A site made mostly of loops, with many arginines, small polar side chains and exposed backbone groups, poses a difficult chemical problem. All of these groups interact well with water, and a binder must make up for the water it displaces. The site in question belongs to a bacterial DUF6998 domain-containing protein.

Target sequence: MKFRLPPHVQELVAARNKLKDHFAAYDLRFTFDGNLVGDLGEAVAADLFGLRLTGRSNEGIDGYAPDDRSVQVKASGTRRGPAFRPVETKADHLIVLHLDYEACEGEVIYNGPEGRVVSELLPESWTGQHTVNLRGLLKLNDGVADEDRLPMIGSNQ

The starting design is a 79-residue minibinder that meets the site with two helices.

Starting sequence: SKKARKRLVDEIADEATDAFLKYLDEQALEAIAALKAAAKSGLITAKEAEKKLDKVIDELDQKEAGFYVWIEKWAKANQ

Predicted structure:
Amino acid sequence: MKFRLPPHVQELVAARNKLKDHFAAYDLRFTFDGNLVGDLGEAVAADLFGLRLTGRSNEGIDGYAPDDRSVQVKASGTRRGPAFRPVETKADHLIVLHLDYEACEGEVIYNGPEGRVVSELLPESWTGQHTVNLRGLLKLNDGVADEDRLPMIGSNQ
Amino acid sequence: SKKARKRLVDEIADEATDAFLKYLDEQALEAIAALKAAAKSGLITAKEAEKKLDKVIDELDQKEAGFYVWIEKWAKANQ
């Protein structure tokens, strides 16, 4: 479940810290979030699971597995669970990653059917964003049958 | 109109939710940074830092749960 991030992430963290030090008078965090975190999560998941990424043409589906399951990828560095919009609930499969930039490491939090997360951890309807509880994801992940998971490329499971 | 008011209320609730979720994430990052620094300096052990962080995250998740209940009631009352 745990994996290494590319070593270039260490270089990125170092550069961000230099900017933070340069502008220390303003007491800003220079947080890794938004599109950078999302793109890194998608790229890492594609490397781990062999995904064919589709870009931004279909909200809620980031790519396809080798067996053609549609896949959404969510990534977070906050130790809180990911947020879903109502249109982001239609993929066959969900990968949730936690990324620790300082340690240059990540962890697979959830590798299983998206529909199960939607039915068990999200309300029947909502507007805007709604977060899925991280501990709830971990619990559901423990219950996912091995045949329902995406295999990791080169993994010895 | 009733339809126009509903759209406005929904938009406000969406913006409030987005802002609140951003606030919770910022609080989590702040706690992570503070507890890592305290452990690195020897003020607390790594085990103590992890325990305190788990508690902070649980408290943030509880605030989030309460927010969804509150924002739904607010939206219904203002339609």
């Amino acid at each position: 479940m745990k994996f290494r991030l590319p070593p270039h992430v260490q270089e990125l963290v170092a550069a961000r810290n230099k900017l933070k030090d340069h502008f220390a008078a303003y007491d800003l965090r220079f947080t890794f979030d938004g599109n950078l975190v999302g793109d890194l999560g998608e790229a890492v998941a594609a490397d781990l699971f062999g995904l064919r990424l589709t870009g931004r043409s279909n909200e809620g589906i980031d790519g396809y597995a080798p067996d053609d399951r549609s896949v959404q990828v969510k990534a977070s560095g906050t130790r809180r669970g990911p947020a879903f919009r109502p249109v982001e609930t239609k993929a066959d499969h969900l990968i949730v990653l936690h990324l620790d930039y300082e340690a240059c490491e990540g962890e697979v939090i959830y590798n299983g059917p998206e529909g199960r997360v939607v039915s068990e951890l999200l309300p029947e309807s909502w507007t805007g964003q709604h977060t899925v509880n991280l501990r709830g994801l971990l619990k559901l992940n423990d219950g996912v049958a091995d045949e329902d998971r995406l295999p990791m490329i080169g993994s010895n499971q | 109109s009733k339809k126009a008011r509903k759209r406005l209320v929904d938009e406000i609730a969406d913006e409030a939710t987005d802002a609140f979720l951003k606030y919770l994430d910022e609080q989590a990052l702040e706690a992570i940074a503070a507890l890592k620094a305290a452990a690195k300096s020897g003020l607390i052990t790594a085990k103590e830092a992890e325990k305190k962080l788990d508690k902070v995250i649980d408290e943030l998740d509880q605030k989030e749960a309460g927010f969804y209940v509150w924002i739904e009631k607010w939206a219904k009352a203002n339609q």

All structures and all gains or losses in binding are computed predictions, with no experiment to confirm them. Each step makes one or more replacements in the working design, the best binder up to that point, and is compared with it.

## Step 1: positions 28 and 29

Under A to R at position 28 and L to K at position 29, predicted affinity for the target goes down sharply. In the first helix, binder A28 rests against target R80, and binder L29 against target T78. The variant has no reliable bound arrangement. Two long, positive side chains probably crowd and repel this arginine-bearing loop, although their effects cannot be separated. Neither is kept.

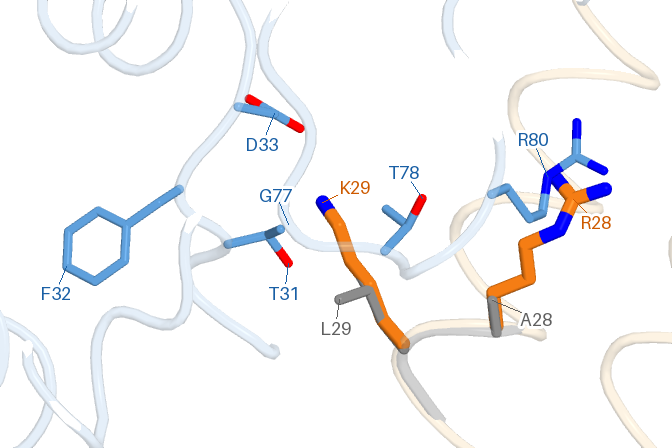
A to R at position 28 and L to K at position 29, overlaid on the earlier pose near target T78 and R80, with old side chains gray, new ones orange and target residues blue. Throughout, dashed lines are the polar contacts of just the one model drawn; the text goes by what most predictions agree on, which may be fewer bonds.

## Step 2: positions 32 and 50

The binder is modified through I to K at position 32 and E to Y at position 50, and its predicted affinity falls steeply. The original residues approach target R79 from different helices: binder I32 lies against it and target T78, while binder E50 forms a salt bridge with it. The variant cannot be placed with confidence, plausibly because it removes a negative charge and adds a positive one beside the same arginine. The starting design stays.

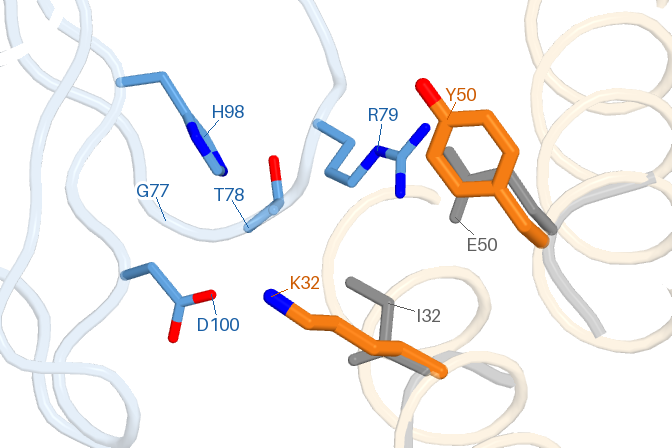
I to K at position 32 and E to Y at position 50, overlaid near target T78 and R79.

## Step 3: positions 30, 36, 53 and 68

When E to R at position 30, K to A at position 36, L to F at position 53 and Y to M at position 68 are modeled, the complex is strongly destabilized. Beforehand, binder E30 and K36 pair with target R29 and D100, respectively. Binder L53 touches target R79, and binder Y68 meets target H130 and the T131 backbone. No dependable complex emerges afterward. Disrupting two salt bridges is a likely cause, but no single replacement can be blamed. All four are dropped.

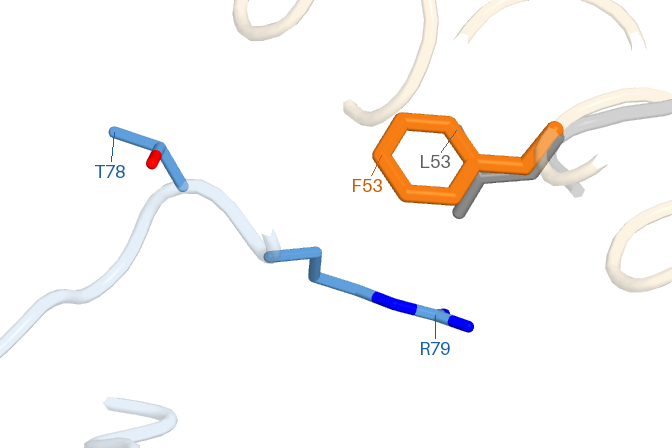
L to F at position 53, overlaid near target T78 and R79.

## Step 4: position 64

As far as predicted binding goes, E to F at position 64 is highly detrimental. Binder E64, in the second helix, forms a salt bridge with target R80 and both touches and hydrogen-bonds to target T131. Phenylalanine is bulkier and can supply neither polar bond, which may explain why the variant finds no convincing fit. E64 is retained.

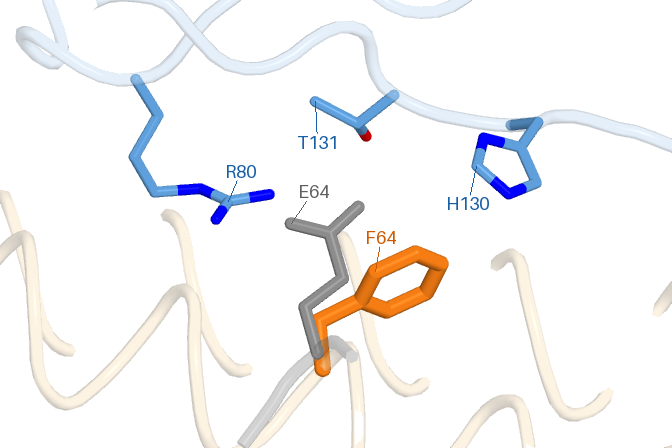
E to F at position 64, overlaid near target R80, H130 and T131.

## Step 5: positions 29 and 30

The prediction for L to F at position 29 with E to L at position 30 is reduced affinity. Binder L29 contacts target T78, whereas the new ring lies against target R29 and T31. Binder L30 only grazes target R29, with which the glutamate forms a salt bridge. The new packing apparently does not repay what is lost, and the pair is discarded.

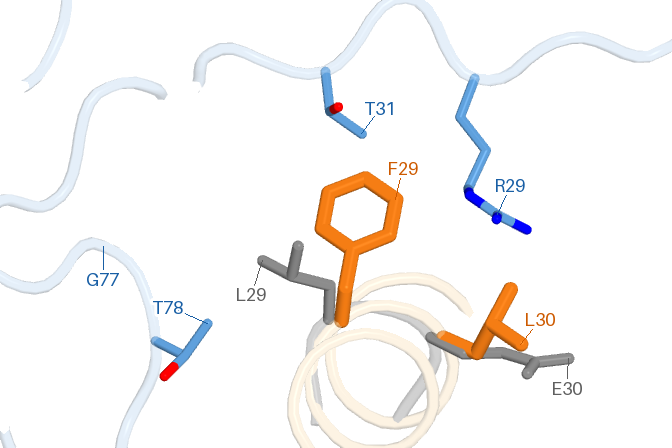
L to F at position 29 and E to L at position 30, with target R29, T31 and T78.

## Step 6: position 64

Under E to Q at position 64, computed affinity goes down. Glutamine preserves the packing and hydrogen bond with target T131, but offers target R80 a hydrogen bond in place of a salt bridge. Because the shape hardly changes, the result suggests that the charge itself matters. The surviving polar bonds may explain why the loss is smaller than with phenylalanine. E64 again stays.

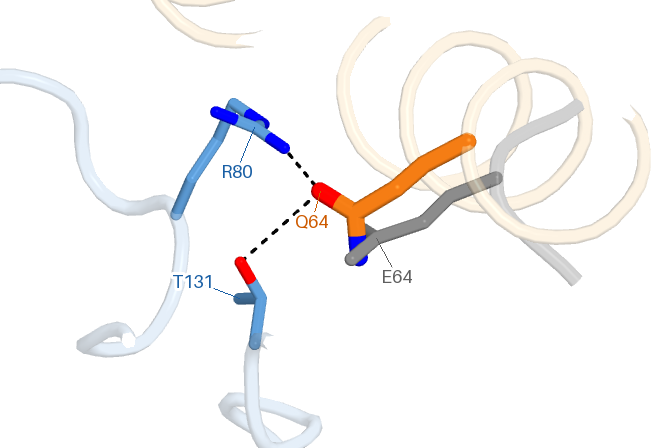
E to Q at position 64, with target R80 and T131.

## Step 7: position 25

The binder is altered through D to R at position 25, and its expected affinity falls greatly. Binder D25 sits against target T78 and gives target R80 a salt bridge from the first helix. With arginine, the binding mode becomes uncertain. Reversing the charge probably turns attraction into repulsion, and the extra length may add crowding. The replacement is rejected.

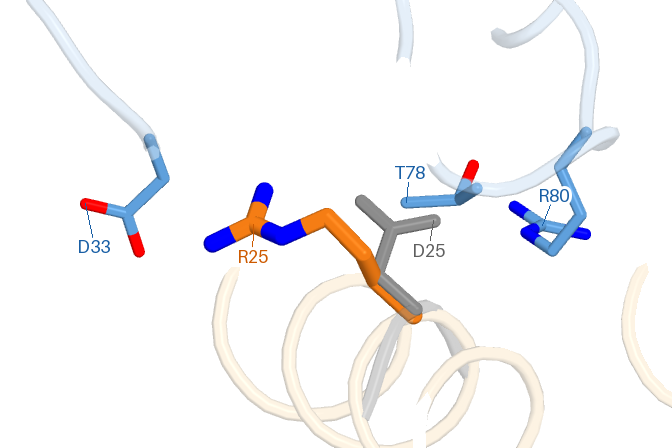
D to R at position 25, overlaid near target T78 and R80.

## Step 8: positions 18 and 36

When D to S at position 18 and K to R at position 36 are modeled, the complex is stabilized. Binder S18 gives up the aspartate's salt bridge with target R85 and only brushes target Q129, but binder D14 takes over that pairing. Binder R36 keeps the salt bridge with target D100. Its broad guanidinium group may suit the carboxylate better than lysine's amine, though neither replacement is tested alone. Both enter the working design.

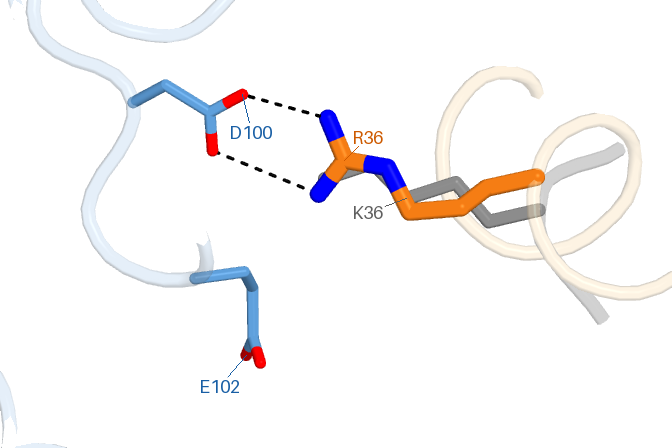
K to R at position 36, with target D100 and E102.

## Step 9: position 60

For binding to the target, L to H at position 60 is predicted to be severely detrimental. Binder L60, in the second helix, makes only glancing contact with target R80, yet the histidine variant has no trustworthy placement. So light a contact does not explain so large a loss. Leucine remains.

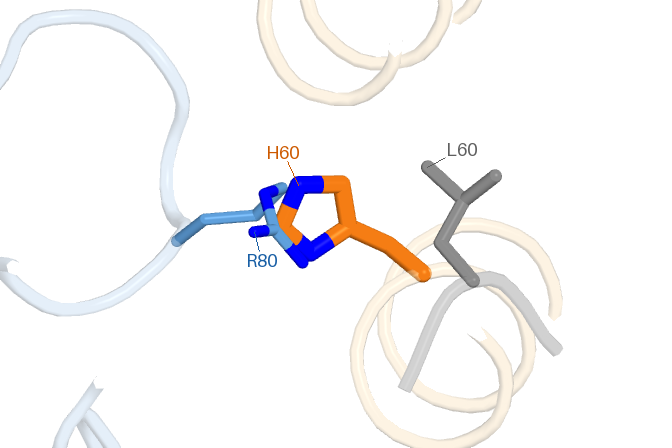
L to H at position 60, overlaid near target R80.

## Step 10: position 68

The prediction for Y to Q at position 68 is enhanced affinity. Both side chains lie against target H130, but the hydrogen bond moves from the backbone of target T131 to that of Q129. Elsewhere, binder T17 gains contact with target G128 and a bond to the Q129 backbone, and binder K22 pairs with target D33. The slimmer side chain may let the first helix settle closer to the target. Q68 is carried forward.

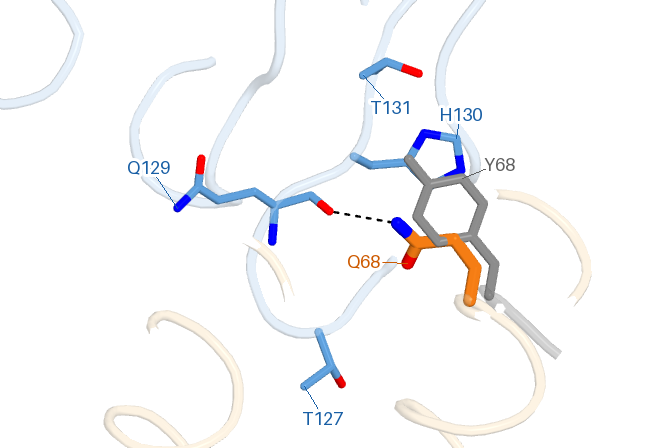
Y to Q at position 68, with target Q129, H130 and T131.

## Step 11: positions 21, 22, 50 and 72

Under L to Y at position 21, K to R at position 22, E to L at position 50 and E to P at position 72, modeled affinity goes far down. In the working design, binder L21 touches target Q129, binder K22 and E50 pair with target D33 and R79, and binder E72 hydrogen-bonds to target T127. The variant yields no credible bound structure. Losing the acid at position 50 and placing proline in a helix are both plausible causes. The set is dropped.

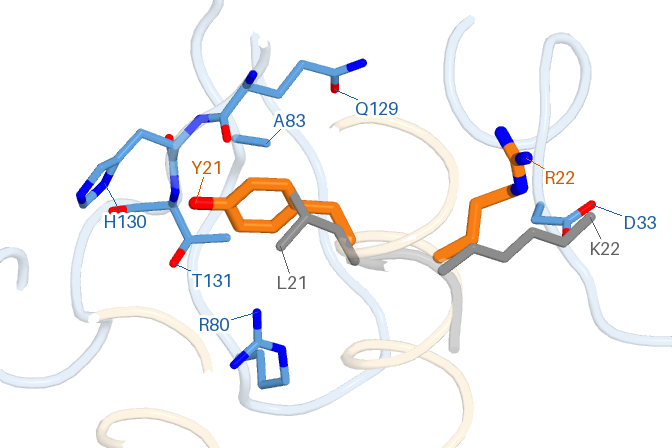
L to Y at position 21 and K to R at position 22, overlaid near target D33 and Q129.

## Step 12: positions 17, 21, 68 and 72

The binder is modified through T to S at position 17, L to R at position 21, Q to M at position 68 and E to Q at position 72, and its predicted affinity rises. Binder S17 keeps the bond to the backbone of target Q129. Binder R21 trades leucine's contact with Q129 for packing against target A83 and a hydrogen bond to target T131, despite approaching the positive target R80.

Binder M68 loses glutamine's backbone bond but lies against target Q129 and H130. Binder Q72 touches target W126 and bonds to the T127 backbone. Binder D10 and A13 also gain contacts with target T127, while binder D14 and E64 lose bonds to the target backbone and binder K22 loses its salt bridge. Broader coverage of the loop may outweigh these costs, but the credit belongs to the group. All four join the working design.

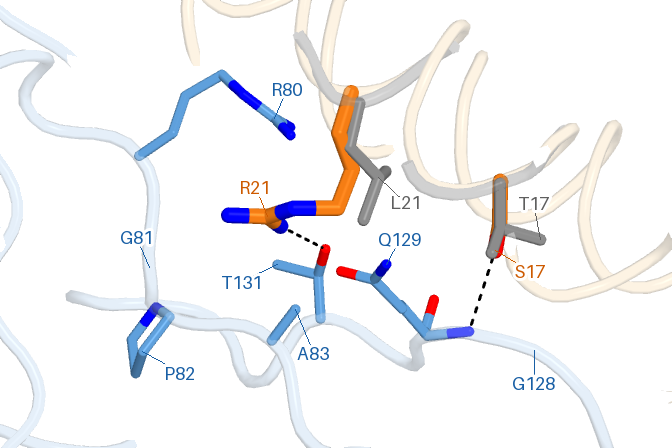
L to R at position 21 and T to S at position 17, with target R80, A83, Q129 and T131.

## Step 13: positions 10 and 58

When D to L at position 10 and D to Q at position 58 are modeled, the complex is greatly destabilized. Binder D10 hydrogen-bonds to target T127, and binder D58 forms a salt bridge with target R135. Neither new residue holds a lasting contact, and the binder sits differently on the target, suggesting that one or both acids help set its position. Both aspartates stay.

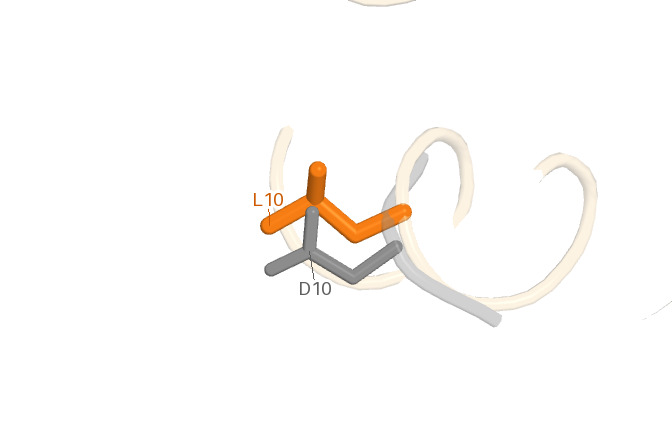
D to L at position 10, with the old binder overlaid on the new pose and no target residue drawn.

## Step 14: position 21

As far as computed binding goes, R to H at position 21 is very detrimental. Histidine should ease any repulsion from target R80, yet no well-defined complex results. Its shorter side chain probably cannot span target A83 and T131 as arginine does. Leucine supports a complex in earlier designs, so the rigid, polar ring may also fit poorly. R21 is kept.

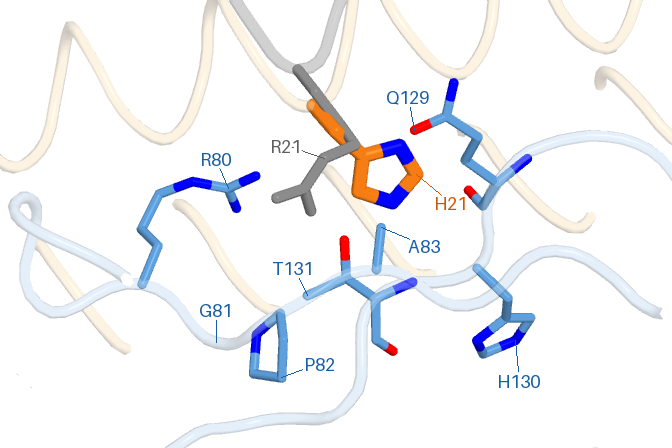
R to H at position 21, overlaid near target R80, A83 and T131.

## Step 15: positions 25, 32, 61 and 64

For D to A at position 25, I to V at position 32, D to N at position 61 and E to T at position 64, the prediction is sharply reduced affinity. Binder D25, D61 and E64 all form salt bridges with target R80, and all become neutral. Valine also shortens the side chain facing target T78 and R79. The variant cannot be positioned reliably, most likely because R80 loses its acidic partners, in line with step 6. None is adopted.

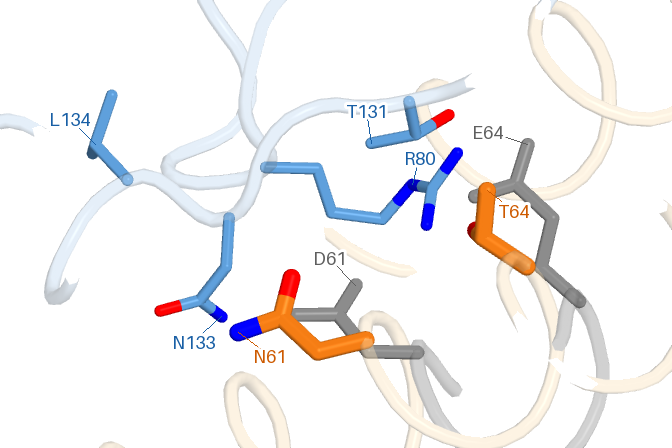
E to T at position 64 and D to N at position 61, overlaid near target R80, T131 and N133.

## Step 16: positions 17, 26, 32 and 49

Under S to T at position 17, E to D at position 26, I to M at position 32 and A to S at position 49, predicted affinity goes down. Binder D26 adds a salt bridge with target R29, but binder T17 lacks serine's bond to the target Q129 backbone. Binder M32 merely skims target G77 and T78, where isoleucine packs against T78 and R79. Position 49 makes no persistent contact either way. Since threonine makes the backbone bond in step 10, poorer packing at position 32 may be the likelier cause. The set is discarded.

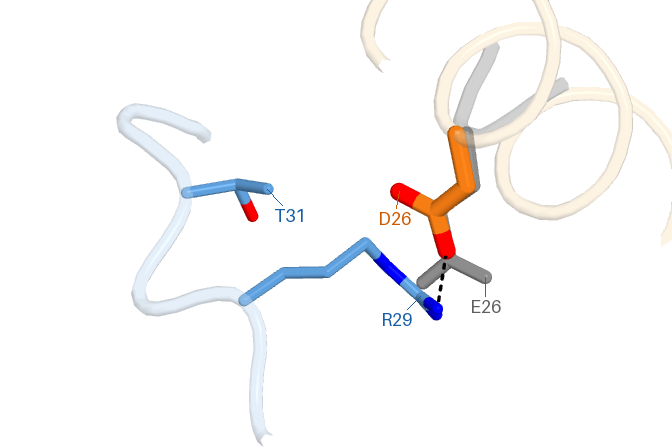
E to D at position 26, with target R29 and T31.

## Step 17: position 36

The binder is changed through R to S at position 36, and its expected affinity falls. The salt bridge with target D100 disappears, and binder I32 loses contact with target R79. A long, positive side chain thus appears to hold this end of the first helix against the target. R36 stays.

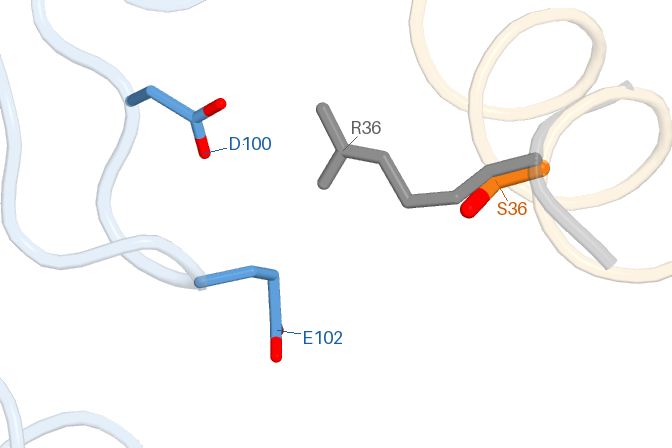
R to S at position 36, with target D100 and E102.

## What the target wants from a binder

The best design is the one from step 12, which is predicted to bind far better than the start and has a confidently modeled interface. It differs from the start by S17, S18, R21, R36, M68 and Q72.

Final sequence: SKKARKRLVDEIADEASSAFRKYLDEQALEAIAALRAAAKSGLITAKEAEKKLDKVIDELDQKEAGFMVWIQKWAKANQ

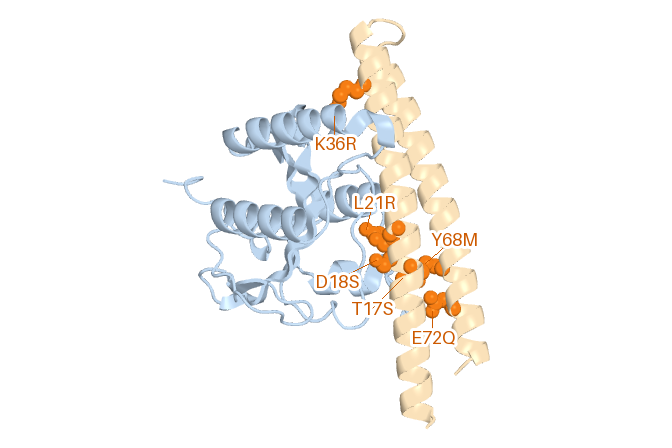
The final complex, with the target pale blue, the binder pale orange and side chains that differ from the start as orange spheres.

The predictions favor acids arranged around the target's arginines. Binder D25, D61 and E64 surround target R80, binder E50 and D54 meet target R79, and binder D54 and D58 meet target R135. Binder E30 and D14 pair with target R29 and R85, respectively. The clearest evidence for charge is at position 64, where even glutamine falls short. Among these acids, the favored side chains are aliphatic: binder A28, L29, I32, L53 and L60 cover the target loop from T78 to R80.

Arginine is favored where it has a specific partner, at position 36 opposite target D100 and at position 21 reaching target A83 and T131. Along the target loop from W126 to T131, the predictions favor mixed packing and hydrogen bonding, supplied jointly by binder D10, S17, M68 and Q72.

The predictions argue against neutralizing or reversing the acids around target R79 and R80, putting histidine at position 21 or 60, and shortening position 36. Combined replacements also suggest avoiding positive side chains at positions 28, 29 and 32.